# An antibody Fv against small ribosomal subunit protein uS8c

A phenylalanine on a strand of small ribosomal subunit protein uS8c sat at the heart of this site, touched by both CDR3 loops of the starting antibody. Around it lay a leucine, asparagines and a rim rich in lysines. All structures and binding outcomes described here were computed, and none was measured.

Target: MINDSISDLFTRIRNANLVKKDTVVVPFNKVNKSIVEILAQHGFISNYNFYLKKKNKSFFNLTLKFENKKPVIFKLQRISKPGCRIYTNSRNIPKTCGKIGVTILSTSKGIISDREAIKLNVGGELIGFIL

Starting Fv: VH: QVQLVESGGGLVKPGGSLRLSCAASGFTFDDYDMTWIRQAPGQGLEWVSYISDTGFSIYYADSVKGRFTISRDNAKNSLFLQMNSLRVEDTAVYYCARIYGGTFFDVWGQGTTVTVSS VL: DIQMTQSPSSLSASVGDRVTITCRASQSTISNLNWYQQKPGKAPKLLIYADDNLESGVPSRFSGSGSGTDFTLTISSLQPEDFATYYCQQYYDNPRYTFGQGTRLEIK

A model of the two together, with the target as the first chain:
Amino acid sequence: MINDSISDLFTRIRNANLVKKDTVVVPFNKVNKSIVEILAQHGFISNYNFYLKKKNKSFFNLTLKFENKKPVIFKLQRISKPGCRIYTNSRNIPKTCGKIGVTILSTSKGIISDREAIKLNVGGELIGFIL
Amino acid sequence: QVQLVESGGGLVKPGGSLRLSCAASGFTFDDYDMTWIRQAPGQGLEWVSYISDTGFSIYYADSVKGRFTISRDNAKNSLFLQMNSLRVEDTAVYYCARIYGGTFFDVWGQGTTVTVSS
Amino acid sequence: DIQMTQSPSSLSASVGDRVTITCRASQSTISNLNWYQQKPGKAPKLLIYADDNLESGVPSRFSGSGSGTDFTLTISSLQPEDFATYYCQQYYDNPRYTFGQGTRLEIK
């Protein structure tokens, strides 16, 4: 069950973008780390910094990205929900919203982007979409 | 019981190649980001490369970018450093280390020595 | 890149002395600073993480402090086993890590 952690992450980023904050603090965990790495890899955020106060109290500080005074991240959408899980195999990974959107999958290789899922020839659960 | 053991060091001529390995035991390897750190004779510590727990996020020091390749095999609890186009200044003890919370190195191997000379 | 400068580069001291080693970063960051001890022929060992947290098994005579660009490692009463080289370490921006040049602590 990872939907609460991902929904919280998406909400924190959306709220920070709405008020045009340069940075947002999000909790450190394995799920959030994977998604933050995807965001950085695909250019949706400028960078991220780990911050650890104690061994069990750590978080990310994300540097948000704006172009022409607008957030680079236009949309963060959950796909799978607790009562309605949505799966795909590697051959049917959606290319919706053209080539600029990124789909997040939960796979046997971890939480990865659609680009990595295609390279690794794995399918999985459709977690969310970033535009 | 948590242990990292490096191997694959040796003597190599400039322009040559060498592959270092690091075997992990006593912990869940695929939960941890990993790094290589080196120390030239009589010198301080220098960070070399980083690889995330999944293997999908990789970073290099500028001094080795384009010549070194970090990789991991989580099924075999192993970390690797492929070193190509070696230079005399790459002569060092190479340590593998486990990263905690993205910030510090809490477990270190004993090191393996790489000597690059004619 | 961030540069880490340690002071002093070397230090002679007697058993029982209070020792202070400083580390200065070239830029202020929100990233944590860590301290390591290395004895000759051995791998480094973590002493202090996240500025001021003592790693498990490290004696309480070691302490860390500081923030921003200026950080300090203190040994309150030097013991014979504390003669070693000490390194500070930080990362800045995405995973990139920088060590100070080291401080060698020798017996007087």

Numbering is sequential along each chain. The light chain followed the target from Asn47 through Phe50 to Lys55, while heavy-chain CDR-H1 and CDR-H2 faced the target's helical Lys30, Lys33 and Glu37. Each variant was made from the incumbent, the best design up to that point.

## 1. Heavy-chain p.Asp33Glu

With heavy-chain p.Asp33Glu, computed binding went down sharply. This CDR-H1 aspartate had formed a salt bridge with target Lys33, and the variant could not be placed reliably on the target. Glutamate kept the charge but added a methylene, which suggested that reach mattered here.

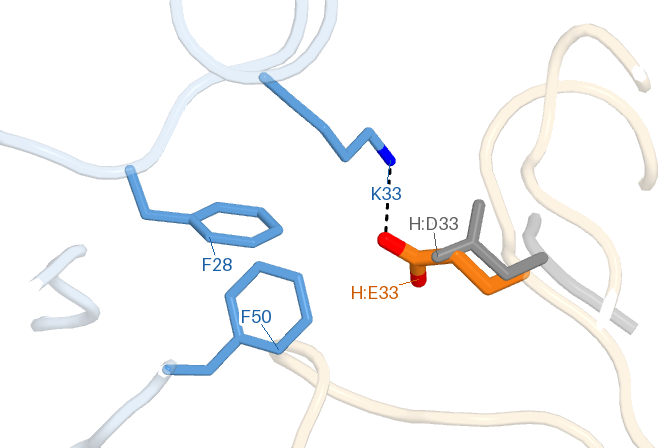
Heavy-chain p.Asp33Glu, with the old side chain in gray, the new one in orange, and target Phe28, Lys33 and Phe50 in blue. These views use one predicted model apiece and draw its polar contacts as dashes; the description keeps to bonds found in a majority of the models.

## 2. Heavy-chain p.Asp53Lys

Heavy-chain p.Asp53Lys was predicted to weaken binding greatly. From CDR-H2, the aspartate had paired with target Lys30 and Lys33. No dependable complex emerged after the charge reversal, plausibly because attraction to those lysines had become repulsion.

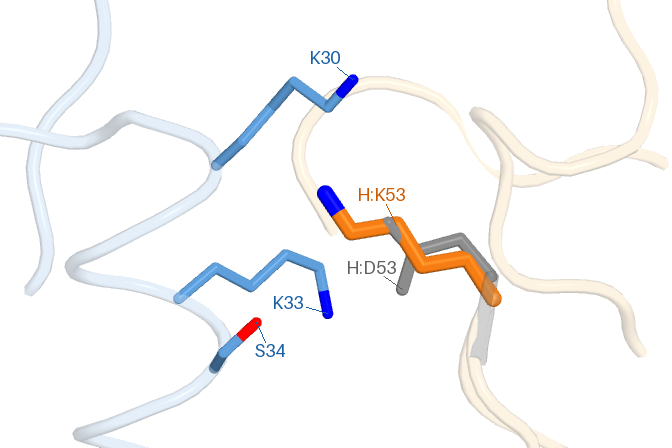
Heavy-chain p.Asp53Lys beside target Lys30, Lys33 and Ser34.

## 3. Light-chain p.Asn53Tyr

The variant carrying light-chain p.Asn53Tyr was predicted to bind more weakly. Asparagine and tyrosine alike only grazed target Lys53 and Lys54 from CDR-L2. The ring gained no real packing, but the contacts did not explain the decline.

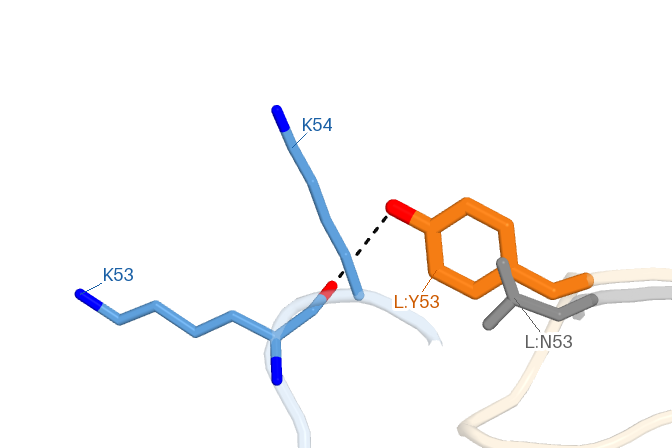
Light-chain p.Asn53Tyr with target Lys53 and Lys54.

## 4. Light-chain p.Tyr92Arg + p.Asn94Arg

Light-chain p.Tyr92Arg + p.Asn94Arg left computed binding about level, and the starting design remained the incumbent. In CDR-L3, position 92 merely brushed target Asn49 with either side chain. Light-chain Asn94 had rested against target Asn47 and hydrogen-bonded to the backbone of target Tyr48, whereas arginine only skimmed that strand. Why this loss carried no evident cost was unclear.

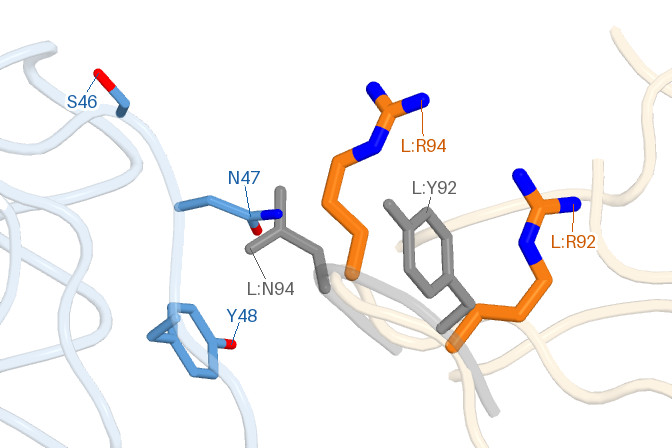
Light-chain p.Tyr92Arg + p.Asn94Arg with target Ser46, Asn47 and Tyr48.

## 5. Light-chain p.Tyr91Ile

Computed binding went up with light-chain p.Tyr91Ile, and this variant became the incumbent. The CDR-L3 tyrosine had lain against target Asn49 and Phe50, hydrogen-bonding to the latter's backbone. Isoleucine kept only the packing with Phe50. A smaller, branched hydrocarbon may have suited that ring well enough to outweigh the lost bond.

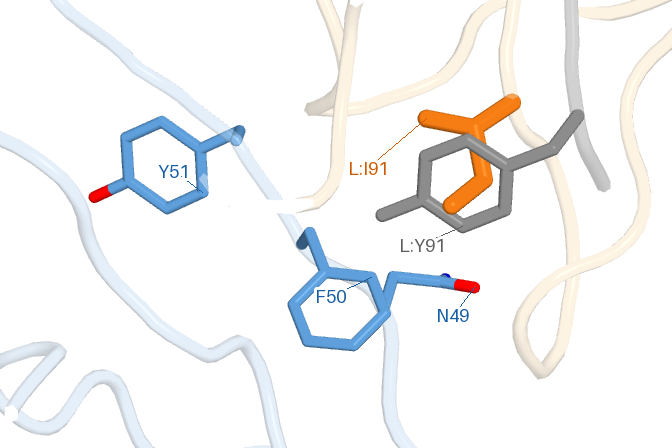
Light-chain p.Tyr91Ile alongside target Asn49, Phe50 and Tyr51.

## 6. Light-chain p.Tyr49Asp

Light-chain p.Tyr49Asp was predicted to weaken binding severely. Although a framework residue, the tyrosine had spread across target Leu52, Lys54 and Lys55, and the variant found no trustworthy placement. An acid might seem a natural partner for lysines, but this patch probably needed a broad surface against the leucine and the lysines' hydrocarbon stems.

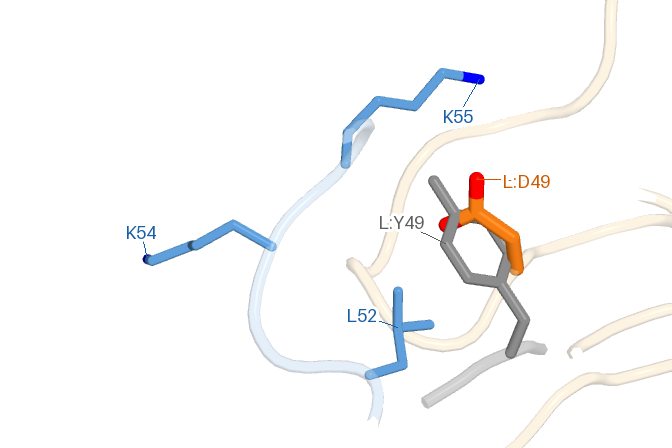
Light-chain p.Tyr49Asp with target Leu52, Lys54 and Lys55.

## 7. Light-chain p.Tyr49Leu + p.Tyr92Ser

For light-chain p.Tyr49Leu + p.Tyr92Ser, computed binding went down. Leucine still met target Leu52 and Lys55 but lost Lys54, while position 92 stayed at the fringe of target Asn49. Heavy-chain Tyr100 also lost its packing against target Leu52 and Lys55, as did heavy-chain Phe104 against Lys55. The framework ring may therefore have supported CDR-H3, though the serine's share was not isolated.

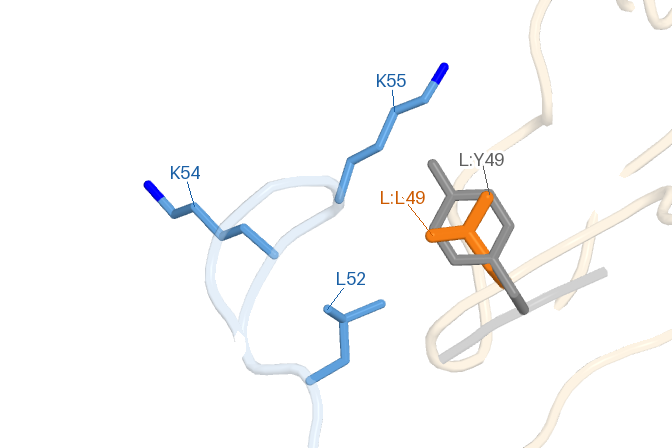
Light-chain p.Tyr49Leu beside target Leu52, Lys54 and Lys55.

## 8. Heavy-chain p.Ser57Val

Heavy-chain p.Ser57Val was predicted to strengthen binding and joined light-chain Ile91 in the incumbent. This CDR-H2 position leaned on target Glu37 both before and after. With no new partner to explain the gain, one possibility was that valine covered the glutamate's methylenes better than the small, polar serine had.

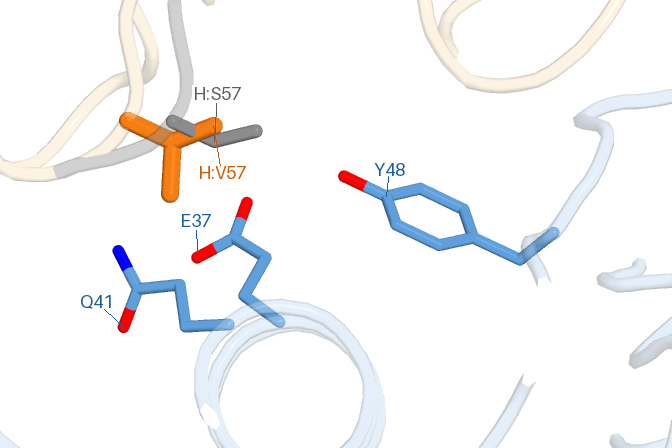
Heavy-chain p.Ser57Val with target Glu37, Gln41 and Tyr48.

## 9. Heavy-chain p.Val57Met + light-chain p.Asn32Ile

Combining heavy-chain p.Val57Met + light-chain p.Asn32Ile sent computed binding far down. The valine had touched target Glu37, while the CDR-L1 asparagine had met target Tyr51 and hydrogen-bonded to the backbone of target Leu52. The new complex was too uncertain to read. Isoleucine lacked a hydrogen-bonding side chain and methionine needed more room, so either could have been responsible.

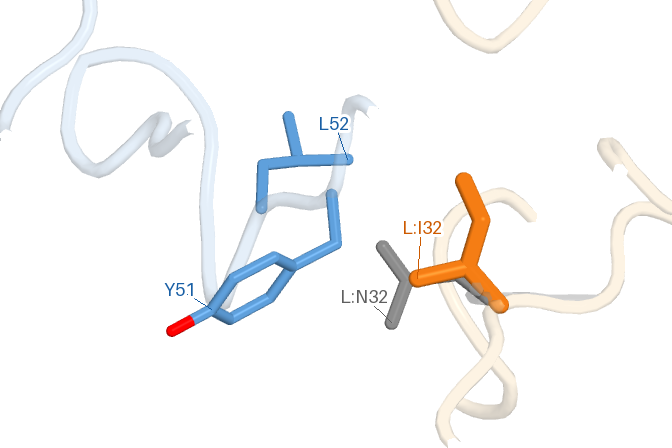
Light-chain p.Asn32Ile near target Tyr51 and Leu52, with the variant laid onto the earlier design's pose.

## 10. Light-chain p.Ile30Asn + p.Tyr97Gln

With light-chain p.Ile30Asn + p.Tyr97Gln, the Fv was predicted to bind much more weakly. The CDR-L1 isoleucine had nestled against target Asn49, Tyr51 and Asn61, whereas asparagine made only glancing contacts. In CDR-L3, position 97 lost its faint touch on target Phe50.

The antibody also shifted. Heavy-chain Tyr100 let go of target Leu52, Lys55 and Asn56, and heavy-chain Asp33 approached the like-charged target Glu37. New hydrogen bonds, from heavy-chain Tyr50 to target Glu37 and light-chain Asn94 to target Tyr48, apparently did not compensate. Neither mutation could be blamed alone.

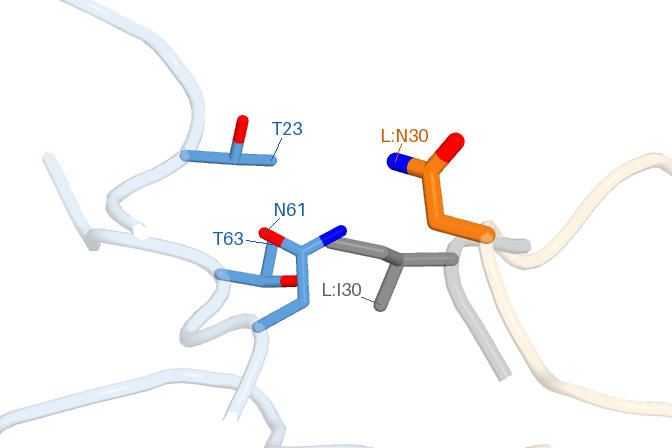
Light-chain p.Ile30Asn near target Thr23, Asn61 and Thr63, with the old binder laid onto the new pose.

## 11. Heavy-chain p.Tyr100Glu

Computed binding went down steeply with heavy-chain p.Tyr100Glu. In the incumbent, this CDR-H3 tyrosine had covered target Leu52 and Lys55 and hydrogen-bonded to target Asn56. The variant had no credible docking arrangement. As at light-chain position 49, a carboxylate seemed a poor substitute for a ring, even beside a lysine.

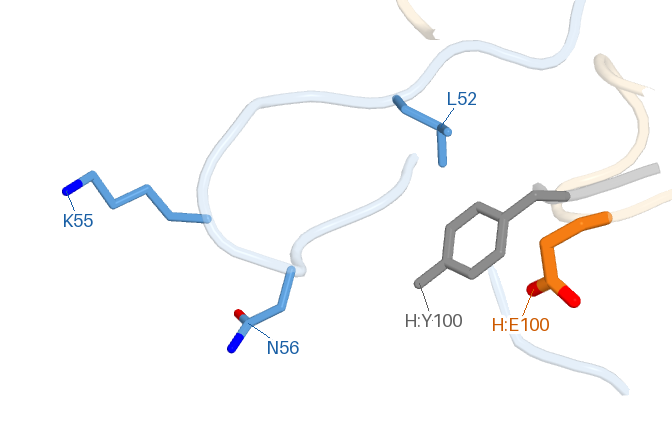
Heavy-chain p.Tyr100Glu with target Leu52, Lys55 and Asn56.

## 12. Light-chain p.Tyr92Leu

Light-chain p.Tyr92Leu made little difference to computed binding and was not kept. Leucine, like tyrosine, scarcely reached target Asn49. The neighbouring light-chain Asp93 lost its backbone hydrogen bond to that residue without an apparent penalty.

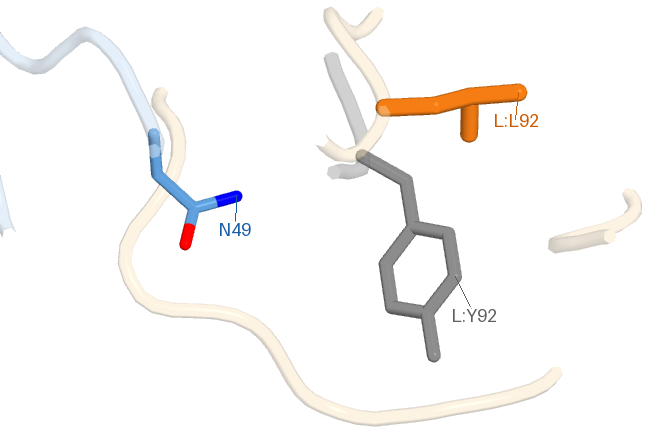
Light-chain p.Tyr92Leu next to target Asn49.

## 13. Heavy-chain p.Asp33Val

Heavy-chain p.Asp33Val was predicted to weaken binding drastically. Valine could not replace the salt bridge to target Lys33, and no reliable complex was obtained. Taken with the glutamate variant, this suggested a need for both the charge and the short reach of aspartate.

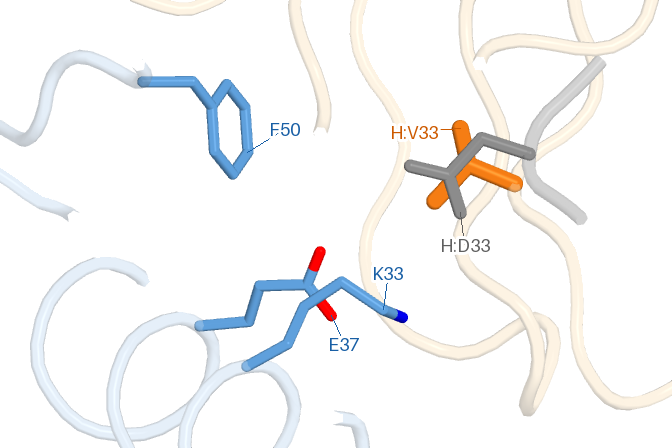
Heavy-chain p.Asp33Val with target Lys33, Glu37 and Phe50.

## 14. Heavy-chain p.Asp31Arg + light-chain p.Asp93Arg

Computed binding held roughly steady with heavy-chain p.Asp31Arg + light-chain p.Asp93Arg, so the incumbent stood. In CDR-H1, the salt bridge to target Lys30 disappeared, as did the backbone hydrogen bond from heavy-chain Asp30 to that lysine. Light-chain Arg93 gave up a hydrogen bond to target Asn47 but retained the packing there and its backbone bond to target Asn49. These acids appeared more dispensable than those facing target Lys33.

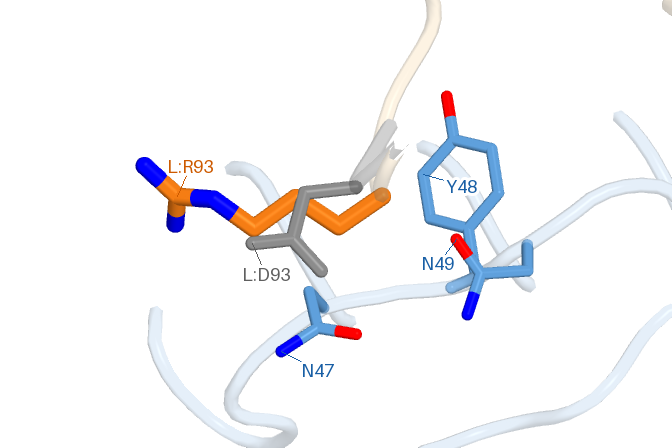
Light-chain p.Asp93Arg alongside target Asn47, Tyr48 and Asn49.

## 15. Heavy-chain p.Phe104Tyr + light-chain p.Ile30Tyr

The variant with heavy-chain p.Phe104Tyr + light-chain p.Ile30Tyr was predicted to bind far more weakly. The CDR-H3 phenylalanine had pressed against target Leu52 and Lys55, and the isoleucine against target Asn49, Tyr51 and Asn61. The variant's placement was unresolved. A hydroxyl on a nonpolar patch or crowding at CDR-L1 could have hurt, but the effects were not separable.

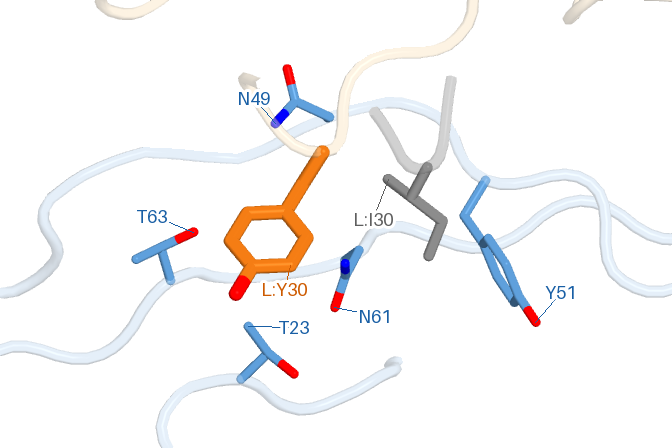
Light-chain p.Ile30Tyr with target Thr23, Asn49, Tyr51, Asn61 and Thr63.

## 16. Light-chain p.Pro95Glu

Light-chain p.Pro95Glu drove computed binding down by a large margin. Glutamate retained the proline's contacts with target Tyr48 and Phe50, but backbone hydrogen bonds vanished between light-chain Asp93 and target Asn49, and between light-chain Asn94 and target Tyr48. Heavy-chain Asp33 also came close to the negative charge of target Glu37. Proline's rigidity had probably held CDR-L3 in register with the strand.

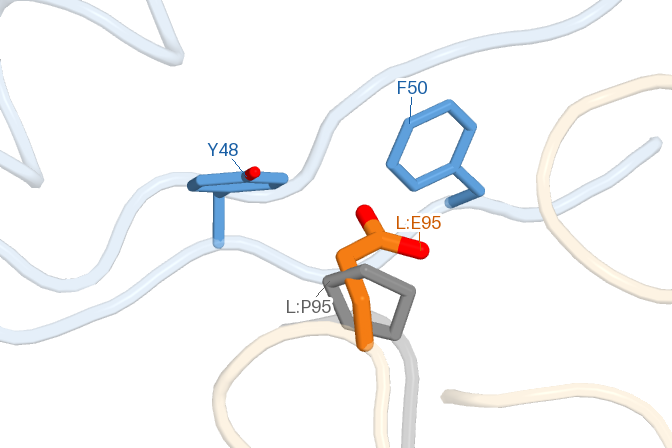
Light-chain p.Pro95Glu beside target Tyr48 and Phe50.

## 17. Heavy-chain p.Gly101Glu + light-chain p.Tyr92His

With heavy-chain p.Gly101Glu + light-chain p.Tyr92His, the Fv was predicted to bind more tightly, and both mutations were kept. The CDR-H3 glycine had hardly reached target Phe28, Phe50 and Ser58. Glutamate lay against Phe28 and Ser58 and hydrogen-bonded to the serine, apparently filling unused space. Light-chain His92 turned a marginal contact with target Asn49 into a hydrogen bond through its own backbone. Either mutation, or both, could have supplied the gain.

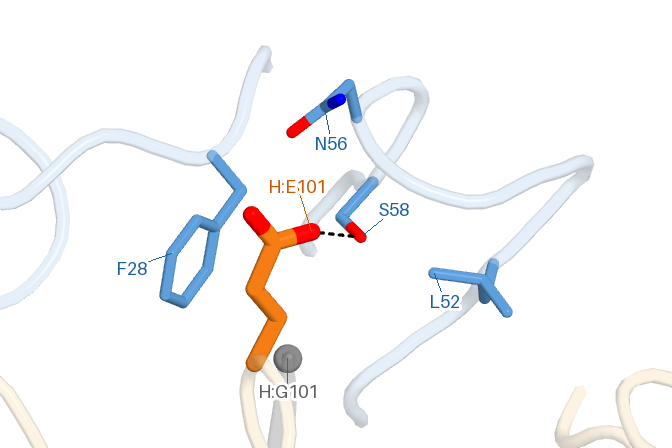
Heavy-chain p.Gly101Glu with target Phe28, Leu52, Asn56 and Ser58.

## The resulting design and what the target favored

The best design carried heavy-chain p.Ser57Val + p.Gly101Glu and light-chain p.Tyr91Ile + p.Tyr92His, and was predicted to bind far more tightly than the starting Fv.

Final Fv: VH: QVQLVESGGGLVKPGGSLRLSCAASGFTFDDYDMTWIRQAPGQGLEWVSYISDTGFVIYYADSVKGRFTISRDNAKNSLFLQMNSLRVEDTAVYYCARIYEGTFFDVWGQGTTVTVSS VL: DIQMTQSPSSLSASVGDRVTITCRASQSTISNLNWYQQKPGKAPKLLIYADDNLESGVPSRFSGSGSGTDFTLTISSLQPEDFATYYCQQIHDNPRYTFGQGTRLEIK

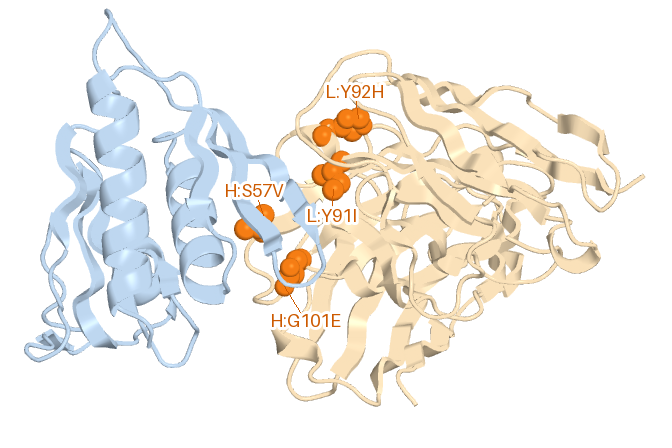
The whole final complex, with the target in pale blue, the binder in pale orange, and side chains that differ from the start as orange spheres.

The predictions favored aspartates at heavy-chain positions 33 and 53, facing target Lys33, although the latter also ended up near the like-charged target Glu37. Over target Leu52 and Lys55 they favored rings, namely light-chain Tyr49 and heavy-chain Tyr100, with heavy-chain Phe104 alongside. Along the strand around target Phe50, they preferred a rigid proline at light-chain position 95 and isoleucine over tyrosine at 91, though that isoleucine was no longer a clear contact in the final model. Light-chain Ile30 and Asn32, like heavy-chain Phe104, looked worth preserving, but were changed only in pairs.

Computed gains also came from a small hydrophobic side chain at heavy-chain position 57 and from heavy-chain Glu101 together with light-chain His92. Heavy-chain position 31 and light-chain positions 92 to 94 showed room for change. The changes to avoid, on these predictions, were lengthening, neutralizing or reversing the acids facing target Lys33, removing the CDR-L3 proline, and trading an aromatic ring for an acid merely because a lysine lay nearby.